# A nanobody against an aromatic patch on a Desulfurococcus mucosus protein

Aromatic rings offer a binder broad nonpolar surfaces, but the backbone around them needs hydrogen-bond partners once water is displaced. This site posed both problems together. It combined a C-terminal helix and tail rich in phenylalanine and tryptophan with neighbouring strands and loops, where hydrophobic side chains lay among charged ones.

The target was a dinitrogenase iron-molybdenum cofactor biosynthesis domain-containing protein from Desulfurococcus mucosus, possibly a single domain of it. All structures and binding effects described here were predicted by computer, and none was measured at the bench.

Target sequence: MKYVLITVRDDEVSSFEAAEKLLVYDVEEGRPVKSLGRPVTPDLLEDVVEEYDAWVLFTRGITRENREPVEEAGIKIVETRAGSVVDVVKEFFTW

Starting nanobody: QVQLQESGGGSVQAGGSLKLSCAASGRTDGITVMGWFRQAPGQDREFVATINVGGGTEYADSVKGRFTISRDNAKNTGYLQMNSLKPEDTAVYYCAAKQIDFSRGYSTYYYWGQGTQVTVSS

Predicted complex (target, then binder):
């Protein structure tokens, strides 16, 4: 798992429904490698899973309606209170 | 539950090398960080090195350039190659792991091994 997914708005972690961008984040290098624009949809996530082998999504929250298709795409959803992408990395991928 | 078992400790003369191993067993899915910490008698446990599931590493300044952490994700095993060992490296070395467990939602767990003694003599 080199790449993870993060929903963002205004350069901060957002809910899935409020997201302006989906980041593909490289946990080894500690930087985003791709930023995909609006709308952030379950279909967009399917494409990213195949291209990057990225199957963990960090988000502030997600509705039941959107959770089902995201999970059907093989993505594990992690709901976090982290405000920034750096805080997500610190919380989950550093000691 | 995850269990961590260290191996590879022992005695060596200064300038020598040792390789520590840490085998993780049990429900090992979601281990995002493996690491090594050490504790000399009468001192606090100190950070040595970590490696995340993506391959990113961090090292304590005192071991940079001498120690190399690595990980075999297929075997759920972490390694610490220790070169140019000094008497100051004498300690019990503990393997550690951080896990995101997706069972019934998600939770973050921390695990520690029992430790393996490393002794470096002059």
């Amino acid at each position: 798992m080199k790449y993870v997914l993060i929903t963002v708005r205004d350069d901060e972690v957002s809910s899935f429904e409020a997201a302006e961008k989906l980041l593909v984040y490289d946990v080894e290098e500690g930087r985003p490698v791709k930023s995909l624009g609006r709308p952030v949809t379950p279909d967009l996530l399917e494409d990213v899973v195949e291209e990057y082998d990225a199957w963990v999504l960090f988000t502030r929250g997600i509705t039941r309606e959107n959770r089902e298709p995201v999970e059907e795409a093989g993505i594990k959803i992690v709901e976090t209170r982290a405000g920034s992408v750096v805080d997500v990395v610190k919380e989950f991928f550093t000691w | 539950q995850v269990q961590l078992q260290e191996s590879g400790g022992g005695s060596v003369q200064a300038g020598g090398s040792l390789k520590l191993s840490c085998a993780a067993s049990g429900r090992t899915d979601g281990i995002t960080v493996m690491g090594w910490f050490r504790q000399a008698p009468g001192q606090d446990r100190e950070f040595v090195a970590t490696i995340n599931v993506g391959g990113g590493t961090e090292y304590a300044d005192s071991v940079k350039g001498r120690f190399t952490i690595s990980r075999d994700n297929a075997k759920n095993t972490g390694y610490l190659q220790m070169n140019s060992l000094k008497p100051e490296d004498t300690a019990v070395y503990y393997c550690a792991a951080k896990q995101i467990d997706f069972s019934r939602g998600y939770s973050t767990y921390y695990y520690w091994g029992q430790g393996t003694q490393v002794t470096v003599s002059s």

Numbering runs sequentially along each chain and follows no antibody scheme. The starting nanobody used all three CDRs and part of its framework to meet the target, chiefly around target F92, F93 and W95. Each mutant was made from, and compared with, the best design so far, called the template.

## 1. N52D and I100P

Together, N52D in CDR2 and I100P in CDR3 were predicted to be very harmful. Binder N52 had hydrogen-bonded to the backbone of target V27 and F93, whereas the aspartate only grazed target F93 and T94. A carboxylate cannot donate hydrogen bonds as an amide does, which may explain the loss. The proline kept the isoleucine's contact with target F92, though it could have strained the loop.

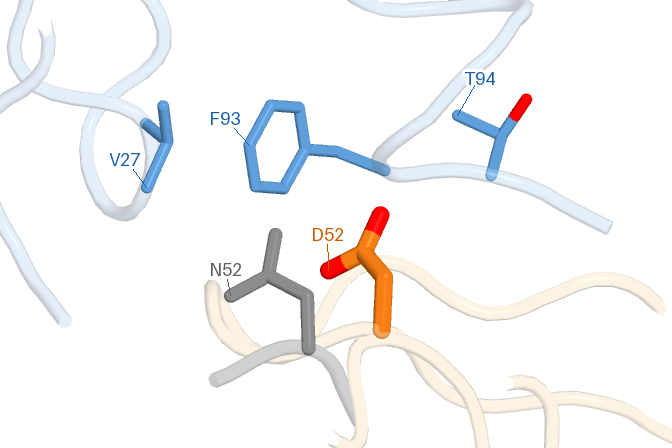
N52D near target V27, F93 and T94, with the old side chain gray, the new one orange and target residues blue. Only one of the repeated predictions is pictured each time, with dashes for its possible hydrogen bonds; the text goes by what most predictions agree on, which may be fewer bonds.

## 2. V33T and K98L

The mutant with V33T in CDR1 and K98L in CDR3 underperformed badly in silico, and no reliable complex emerged. In the template, binder V33 lay against target F93, T94 and W95, while K98 hydrogen-bonded to the backbone of target E91 and T94. A lysine amine suits the exposed carbonyls at the end of a helix. Leucine could offer them nothing, and threonine added polarity beside aromatic rings, so either might have been responsible.

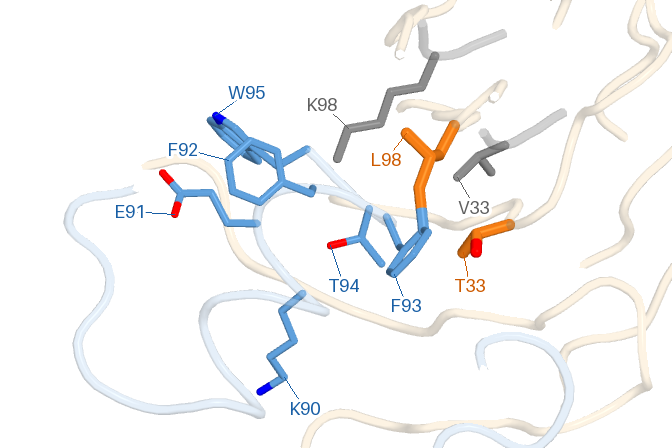
K98L and V33T beside target residues K90 to W95.

## 3. T32I and V33R

Combining T32I and V33R in CDR1 was predicted to do great harm. The nanobody could not be placed with confidence, so only the old contacts offered clues. Isoleucine lacked the hydroxyl with which binder T32 could hydrogen-bond to the backbone of target F92. Arginine put a long, charged chain where a compact valine had fitted against the target's tail.

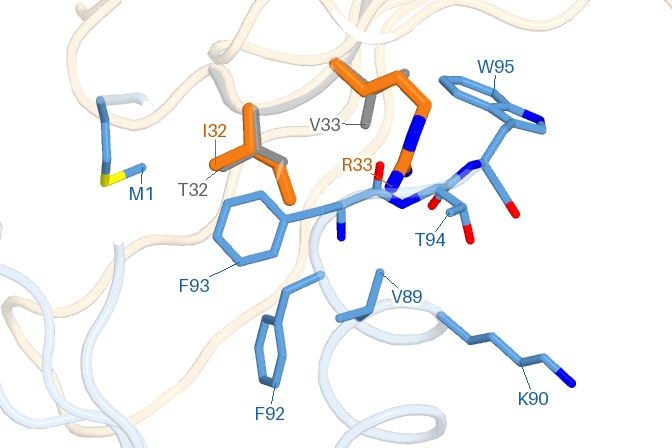
V33R and T32I laid onto the template's pose, near target F92, F93, T94 and W95.

## 4. K98G and I100V

With K98G and I100V in CDR3, the mutant fell far below the template in silico and had no dependable binding mode. Glycine removed the lysine that reached the backbone of target E91 and T94, and valine shortened the side chain resting on target F92. Losing the lysine seemed the more drastic change, but the pair did not isolate it.

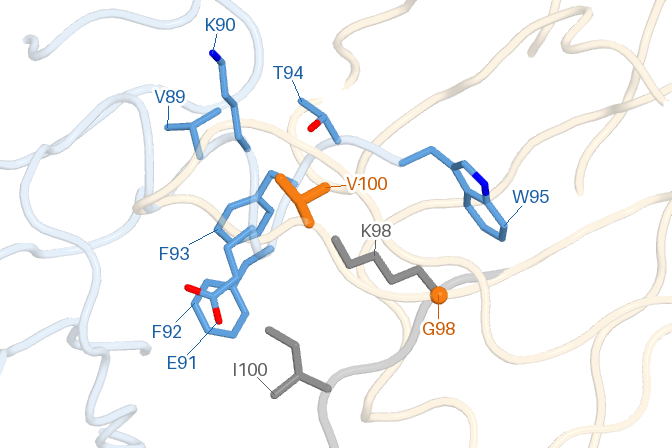
K98G and I100V overlaid on the template's pose, with target V89 to W95.

## 5. T32V and N52Y

T32V with N52Y was predicted to be harmful. The valine still touched target F93 but gave up the hydrogen bond to the target's F92 backbone. The tyrosine leaned on target T94 without the asparagine's bonds to target V27 and F93. Binder T50 gained a hydrogen bond to target W95, while framework F37 and W112 lost touch with that ring. Nonpolar contact apparently made a poor substitute for bonds to the backbone.

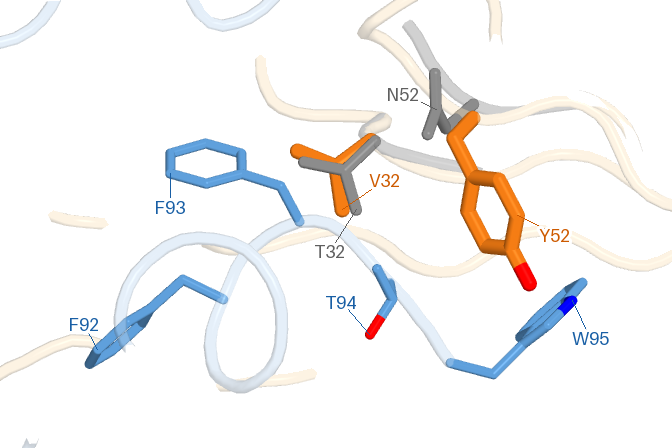
N52Y and T32V near target F92 to W95, with the old binder laid onto the new pose.

## 6. G54N and F102Y

G54N in CDR2 and F102Y in CDR3 underperformed by a wide margin in silico. The tyrosine kept the phenylalanine's contacts with target V56, K76 and V78 and added target W55. Where glycine had only skimmed the surface, binder N54 met target E28 and hydrogen-bonded to the backbone of target V27, and binder N52 lost its own bond to that backbone. This exchange, or a hydroxyl in a largely nonpolar patch, may have been the cost.

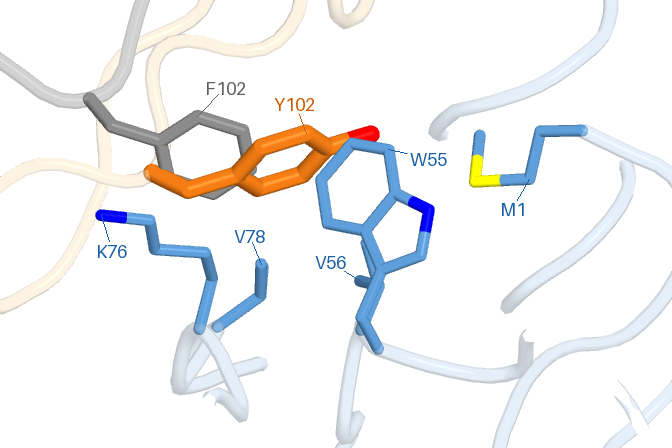
F102Y among target M1, W55, V56, K76 and V78.

## 7. D29F and A96W

D29F in CDR1 and A96W in CDR3 were predicted to be helpful, and this mutant became the template. Binder D29 had made no lasting contact, but the phenylalanine reached target W55. The tryptophan met target W95 as the alanine had, with a much larger surface to offer.

The neighbours of target W95 changed too: framework F47 came into contact, while binder V33, K98 and Y110 dropped away. Binder Y106 gained a hydrogen bond to target E91. Better aromatic packing was a plausible cause, through either replacement or both.

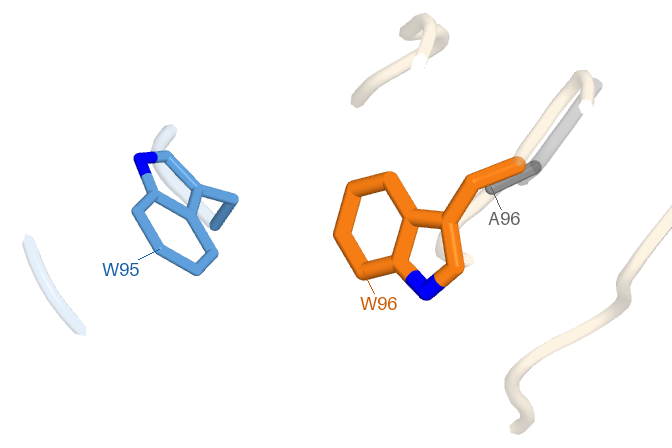
A96W next to target W95.

## 8. V53H and F102R

The prediction for V53H in CDR2 with F102R was one of severe harm, with no trustworthy complex. Binder V53 had sat against target M1 and F93, and F102 against target V56, K76 and V78. Both hydrophobic side chains became polar, and the arginine would have brought a positive charge near target K76. Either mismatch could have mattered.

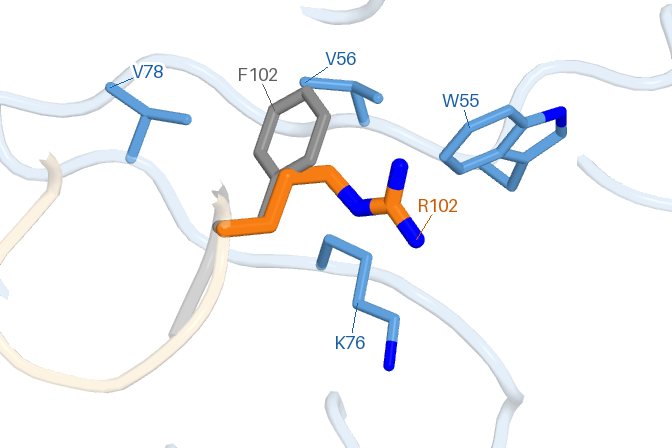
F102R laid onto the template's pose, with target W55, V56, K76 and V78.

## 9. G30S and G56A

The mutant carrying G30S in CDR1 and G56A in CDR2 outperformed the template in silico and took its place. Binder A56 settled against target E28, which the glycine had only brushed. S30 made a faint new contact with target W55, while binder F29 lost its contact there. These modest changes explained little, although replacing glycines might have steadied the loops.

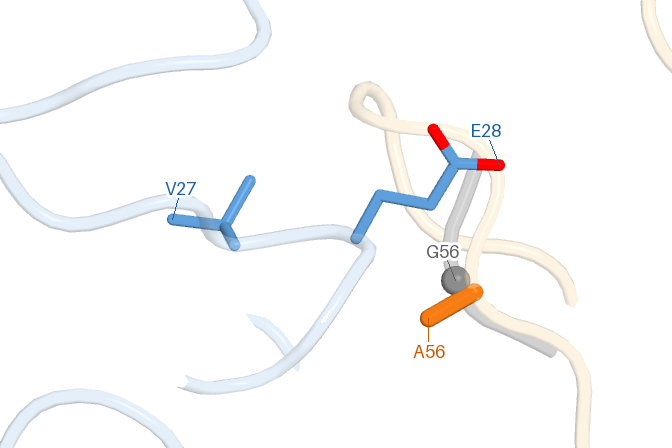
G56A beside target V27 and E28.

## 10. T50V and N52Q

In CDR2, T50V and N52Q were jointly predicted to be highly harmful. The valine stayed against target W95, as the threonine had. The glutamine retained the hydrogen bond to the backbone of target F93 but missed that of V27, and binder V33 and V53 lost contact with target F93. An amide one methylene longer may have been enough to disturb the fit.

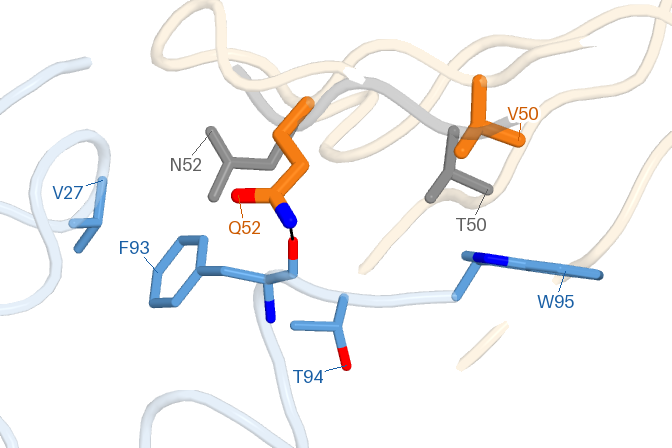
N52Q and T50V with target V27, F93, T94 and W95.

## 11. S30R and V53P

S30R with V53P underperformed heavily in silico, leaving the nanobody's position uncertain. Binder S30 had been peripheral, just grazing target W55, whereas V53 had rested on target M1 and F93. Proline could have distorted CDR2 immediately after N52, though the bulky arginine could not be ruled out.

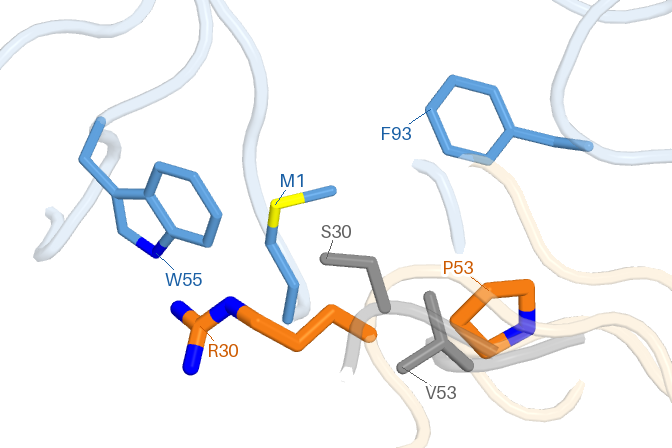
V53P and S30R near target M1, W55 and F93.

## 12. G54Y and F102I

A large harmful effect was predicted for G54Y with F102I. The nanobody shifted, with the tyrosine reaching target E29, G30 and F93 and hydrogen-bonding to the target's G30 backbone. The isoleucine met the target's N-terminal residues and V56 but left the phenylalanine's partners W55, K76 and V78. Binder N52 lost its bond to target V27, and A56 its contact with target E28. The new contacts apparently did not make up for the old arrangement.

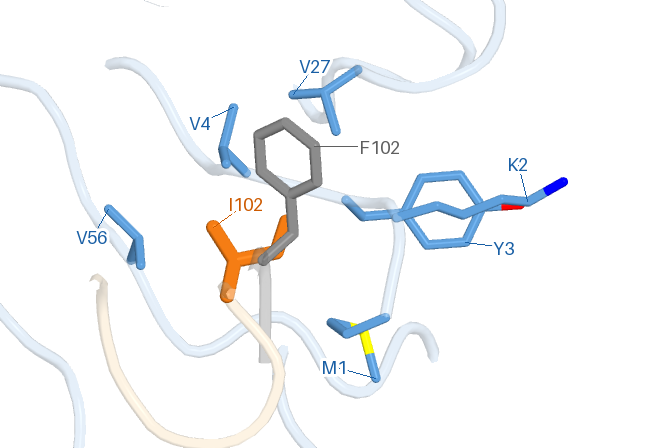
F102I with target M1 to V4, V27 and V56, the old binder laid onto the new pose.

## 13. N52Q and F102D

The pairing of N52Q and F102D underperformed drastically in silico and gave no credible complex. Besides lengthening the amide that bonded to the backbone of target V27 and F93, it put a carboxylate in place of the ring lying among target M1, W55, V56, K76 and V78. Any attraction to the target's lysine was probably small beside the cost of burying that charge.

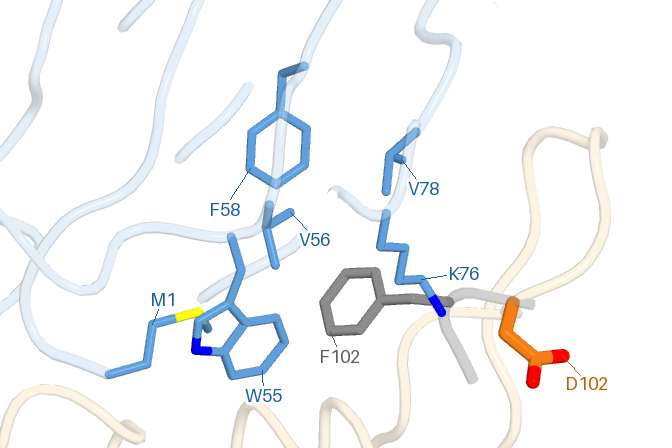
F102D with target M1, W55, V56, F58, K76 and V78.

## 14. D101N and S107R

D101N and S107R, both in CDR3, were predicted to help, and both were carried into the next template. Neither position touched the target consistently, before or after. Nearby, binder F102 gained contacts with target F58 and F93, while binder R104 came close to the like-charged target R67. The benefit may have been indirect, through loop shape or a more positive charge facing an acidic target, but the contacts did not settle this.

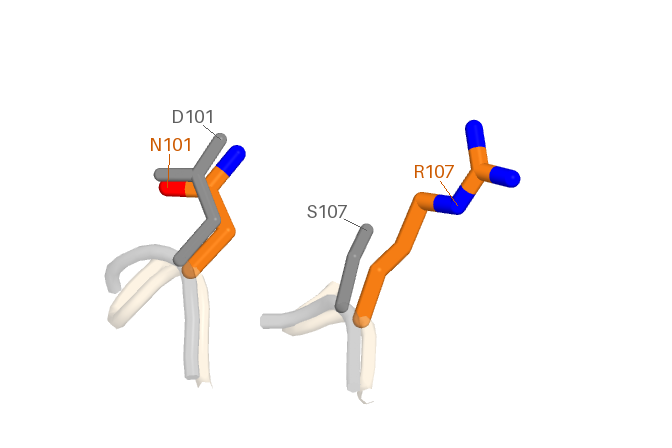
D101N and S107R, with no target residue close enough to be drawn.

## 15. I100A and F102L

Trimming CDR3 with I100A and F102L was predicted to be strongly harmful. The alanine still touched target F92. The leucine, however, kept only target K76 from the phenylalanine's broad patch, losing M1, W55, V56, F58, V78 and F93. Binder R104 also lost its backbone hydrogen bond with target I77. Hydrophobicity alone seemed insufficient here, with the loop needing the right size and shape as well.

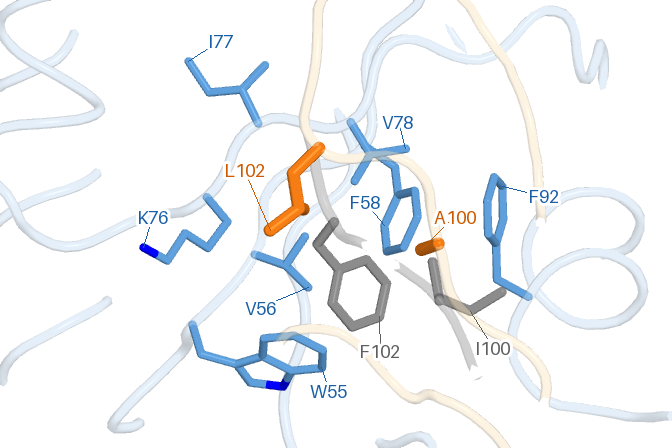
F102L and I100A with target W55, V56, F58, K76, I77, V78 and F92.

## 16. T32S and G55S

The mutant with T32S in CDR1 and G55S in CDR2 greatly underperformed in silico. Binder S32 preserved the hydrogen bond to target F92 and the contact with F93, and S55 brushed target E28 much as glycine had. Farther away, binder F102 lost target M1, F58 and F93. The local contacts did not account for so large a drop.

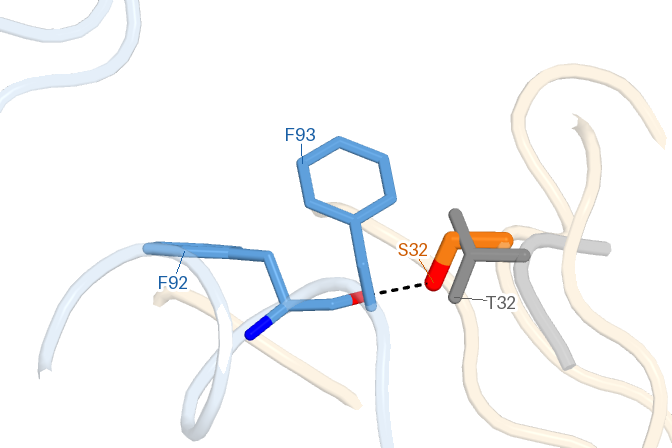
T32S beside target F92 and F93.

## 17. G54A and S103Q

G54A in CDR2 with S103Q in CDR3 was predicted to be very harmful. Binder G54 had formed a main-chain hydrogen bond with target M1. The alanine lacked it and touched target V27 and E28 instead, while binder V53 lost target M1, suggesting that even a methyl group displaced the turn. Q103 stayed marginal, like the serine, but its neighbour R104 lost a main-chain hydrogen bond with target E79.

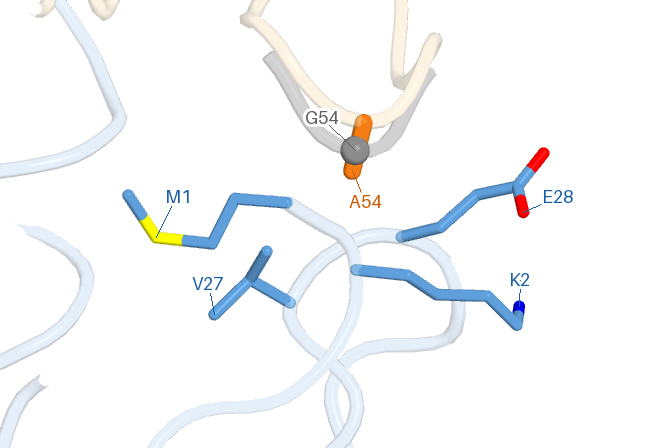
G54A near target M1, K2, V27 and E28.

## 18. G54L and R104N

With G54L and R104N, the mutant underperformed sharply in silico, and no convincing complex was found. Leucine added bulk where the glycine had approached target M1. Binder R104 had paired its backbone with target I77 and E79 and formed a salt bridge with E79. Asparagine could in principle keep the backbone pairing but not the salt bridge, so both replacements were suspect.

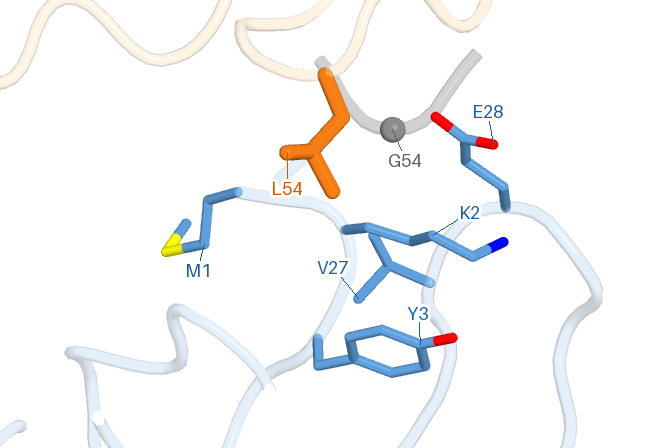
G54L with target M1, K2, Y3, V27 and E28.

## 19. S30G and G105P

Reverting CDR1 with S30G while adding G105P in CDR3 was predicted to be harmful. Binder residue 30 lost its light touch on target W55, and F29 regained contact there. Residue 105 stayed clear of the target, yet binder F102 lost target M1, F58 and F93. The proline may have reshaped CDR3, though its effect could not be separated from the reversion.

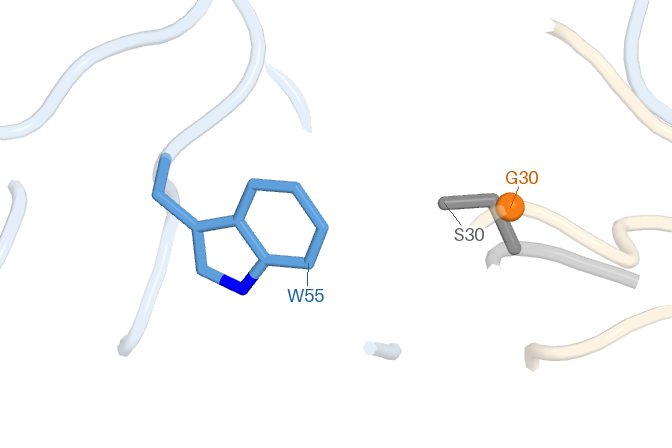
S30G near target W55.

## The final design

The best design was mutant 14, which carried D29F, G30S, G56A, A96W, D101N and S107R. It far outperformed the starting nanobody in silico, and its interface was predicted with confidence.

Final sequence: QVQLQESGGGSVQAGGSLKLSCAASGRTFSITVMGWFRQAPGQDREFVATINVGGATEYADSVKGRFTISRDNAKNTGYLQMNSLKPEDTAVYYCWAKQINFSRGYRTYYYWGQGTQVTVSS

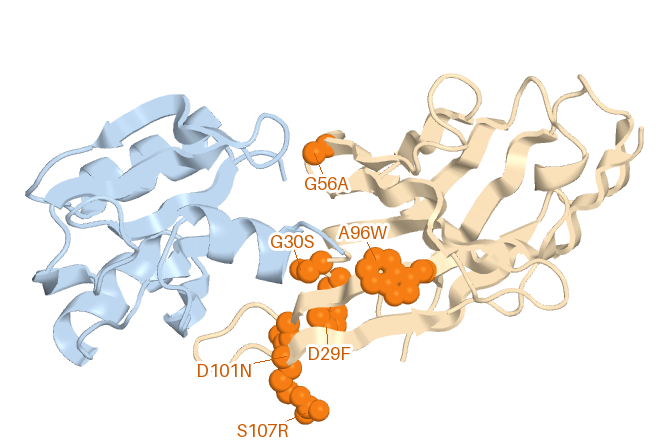
The whole final complex, with the target pale blue, the binder pale orange and side chains that differ from the start as orange spheres.

## What this target wants from a binder

Because replacements always came in pairs, preferences at single positions remained inferences. The predictions favored precisely sized polar groups against the target's backbone: binder T32 for target F92, N52 for target V27 and F93, and K98 for target E91 and T94. They also favored glycine at binder position 54, close to target M1, and arginine at 104, along the target's I77 to E79 strand with a salt bridge to E79.

Around these, the predictions favored well-fitted nonpolar side chains. Binder V33 and V53 covered target F93, I100 and Y106 met target F92, and W96 joined framework F37 and F47 around target W95. Binder F102 spanned the patch around target V56, F58 and V78, and every mutant that replaced it was predicted to fare much worse.

The changes to avoid, on this computed evidence, were added charge at binder positions 33 and 102, loss of the lysine at 98, any side chain at 54, a different reach or chemistry at 52, and prolines in the binding loops. The predicted gains came with an enlarged aromatic surface beside target W95 and with changes at the rim, all of which left the central polar residues in place.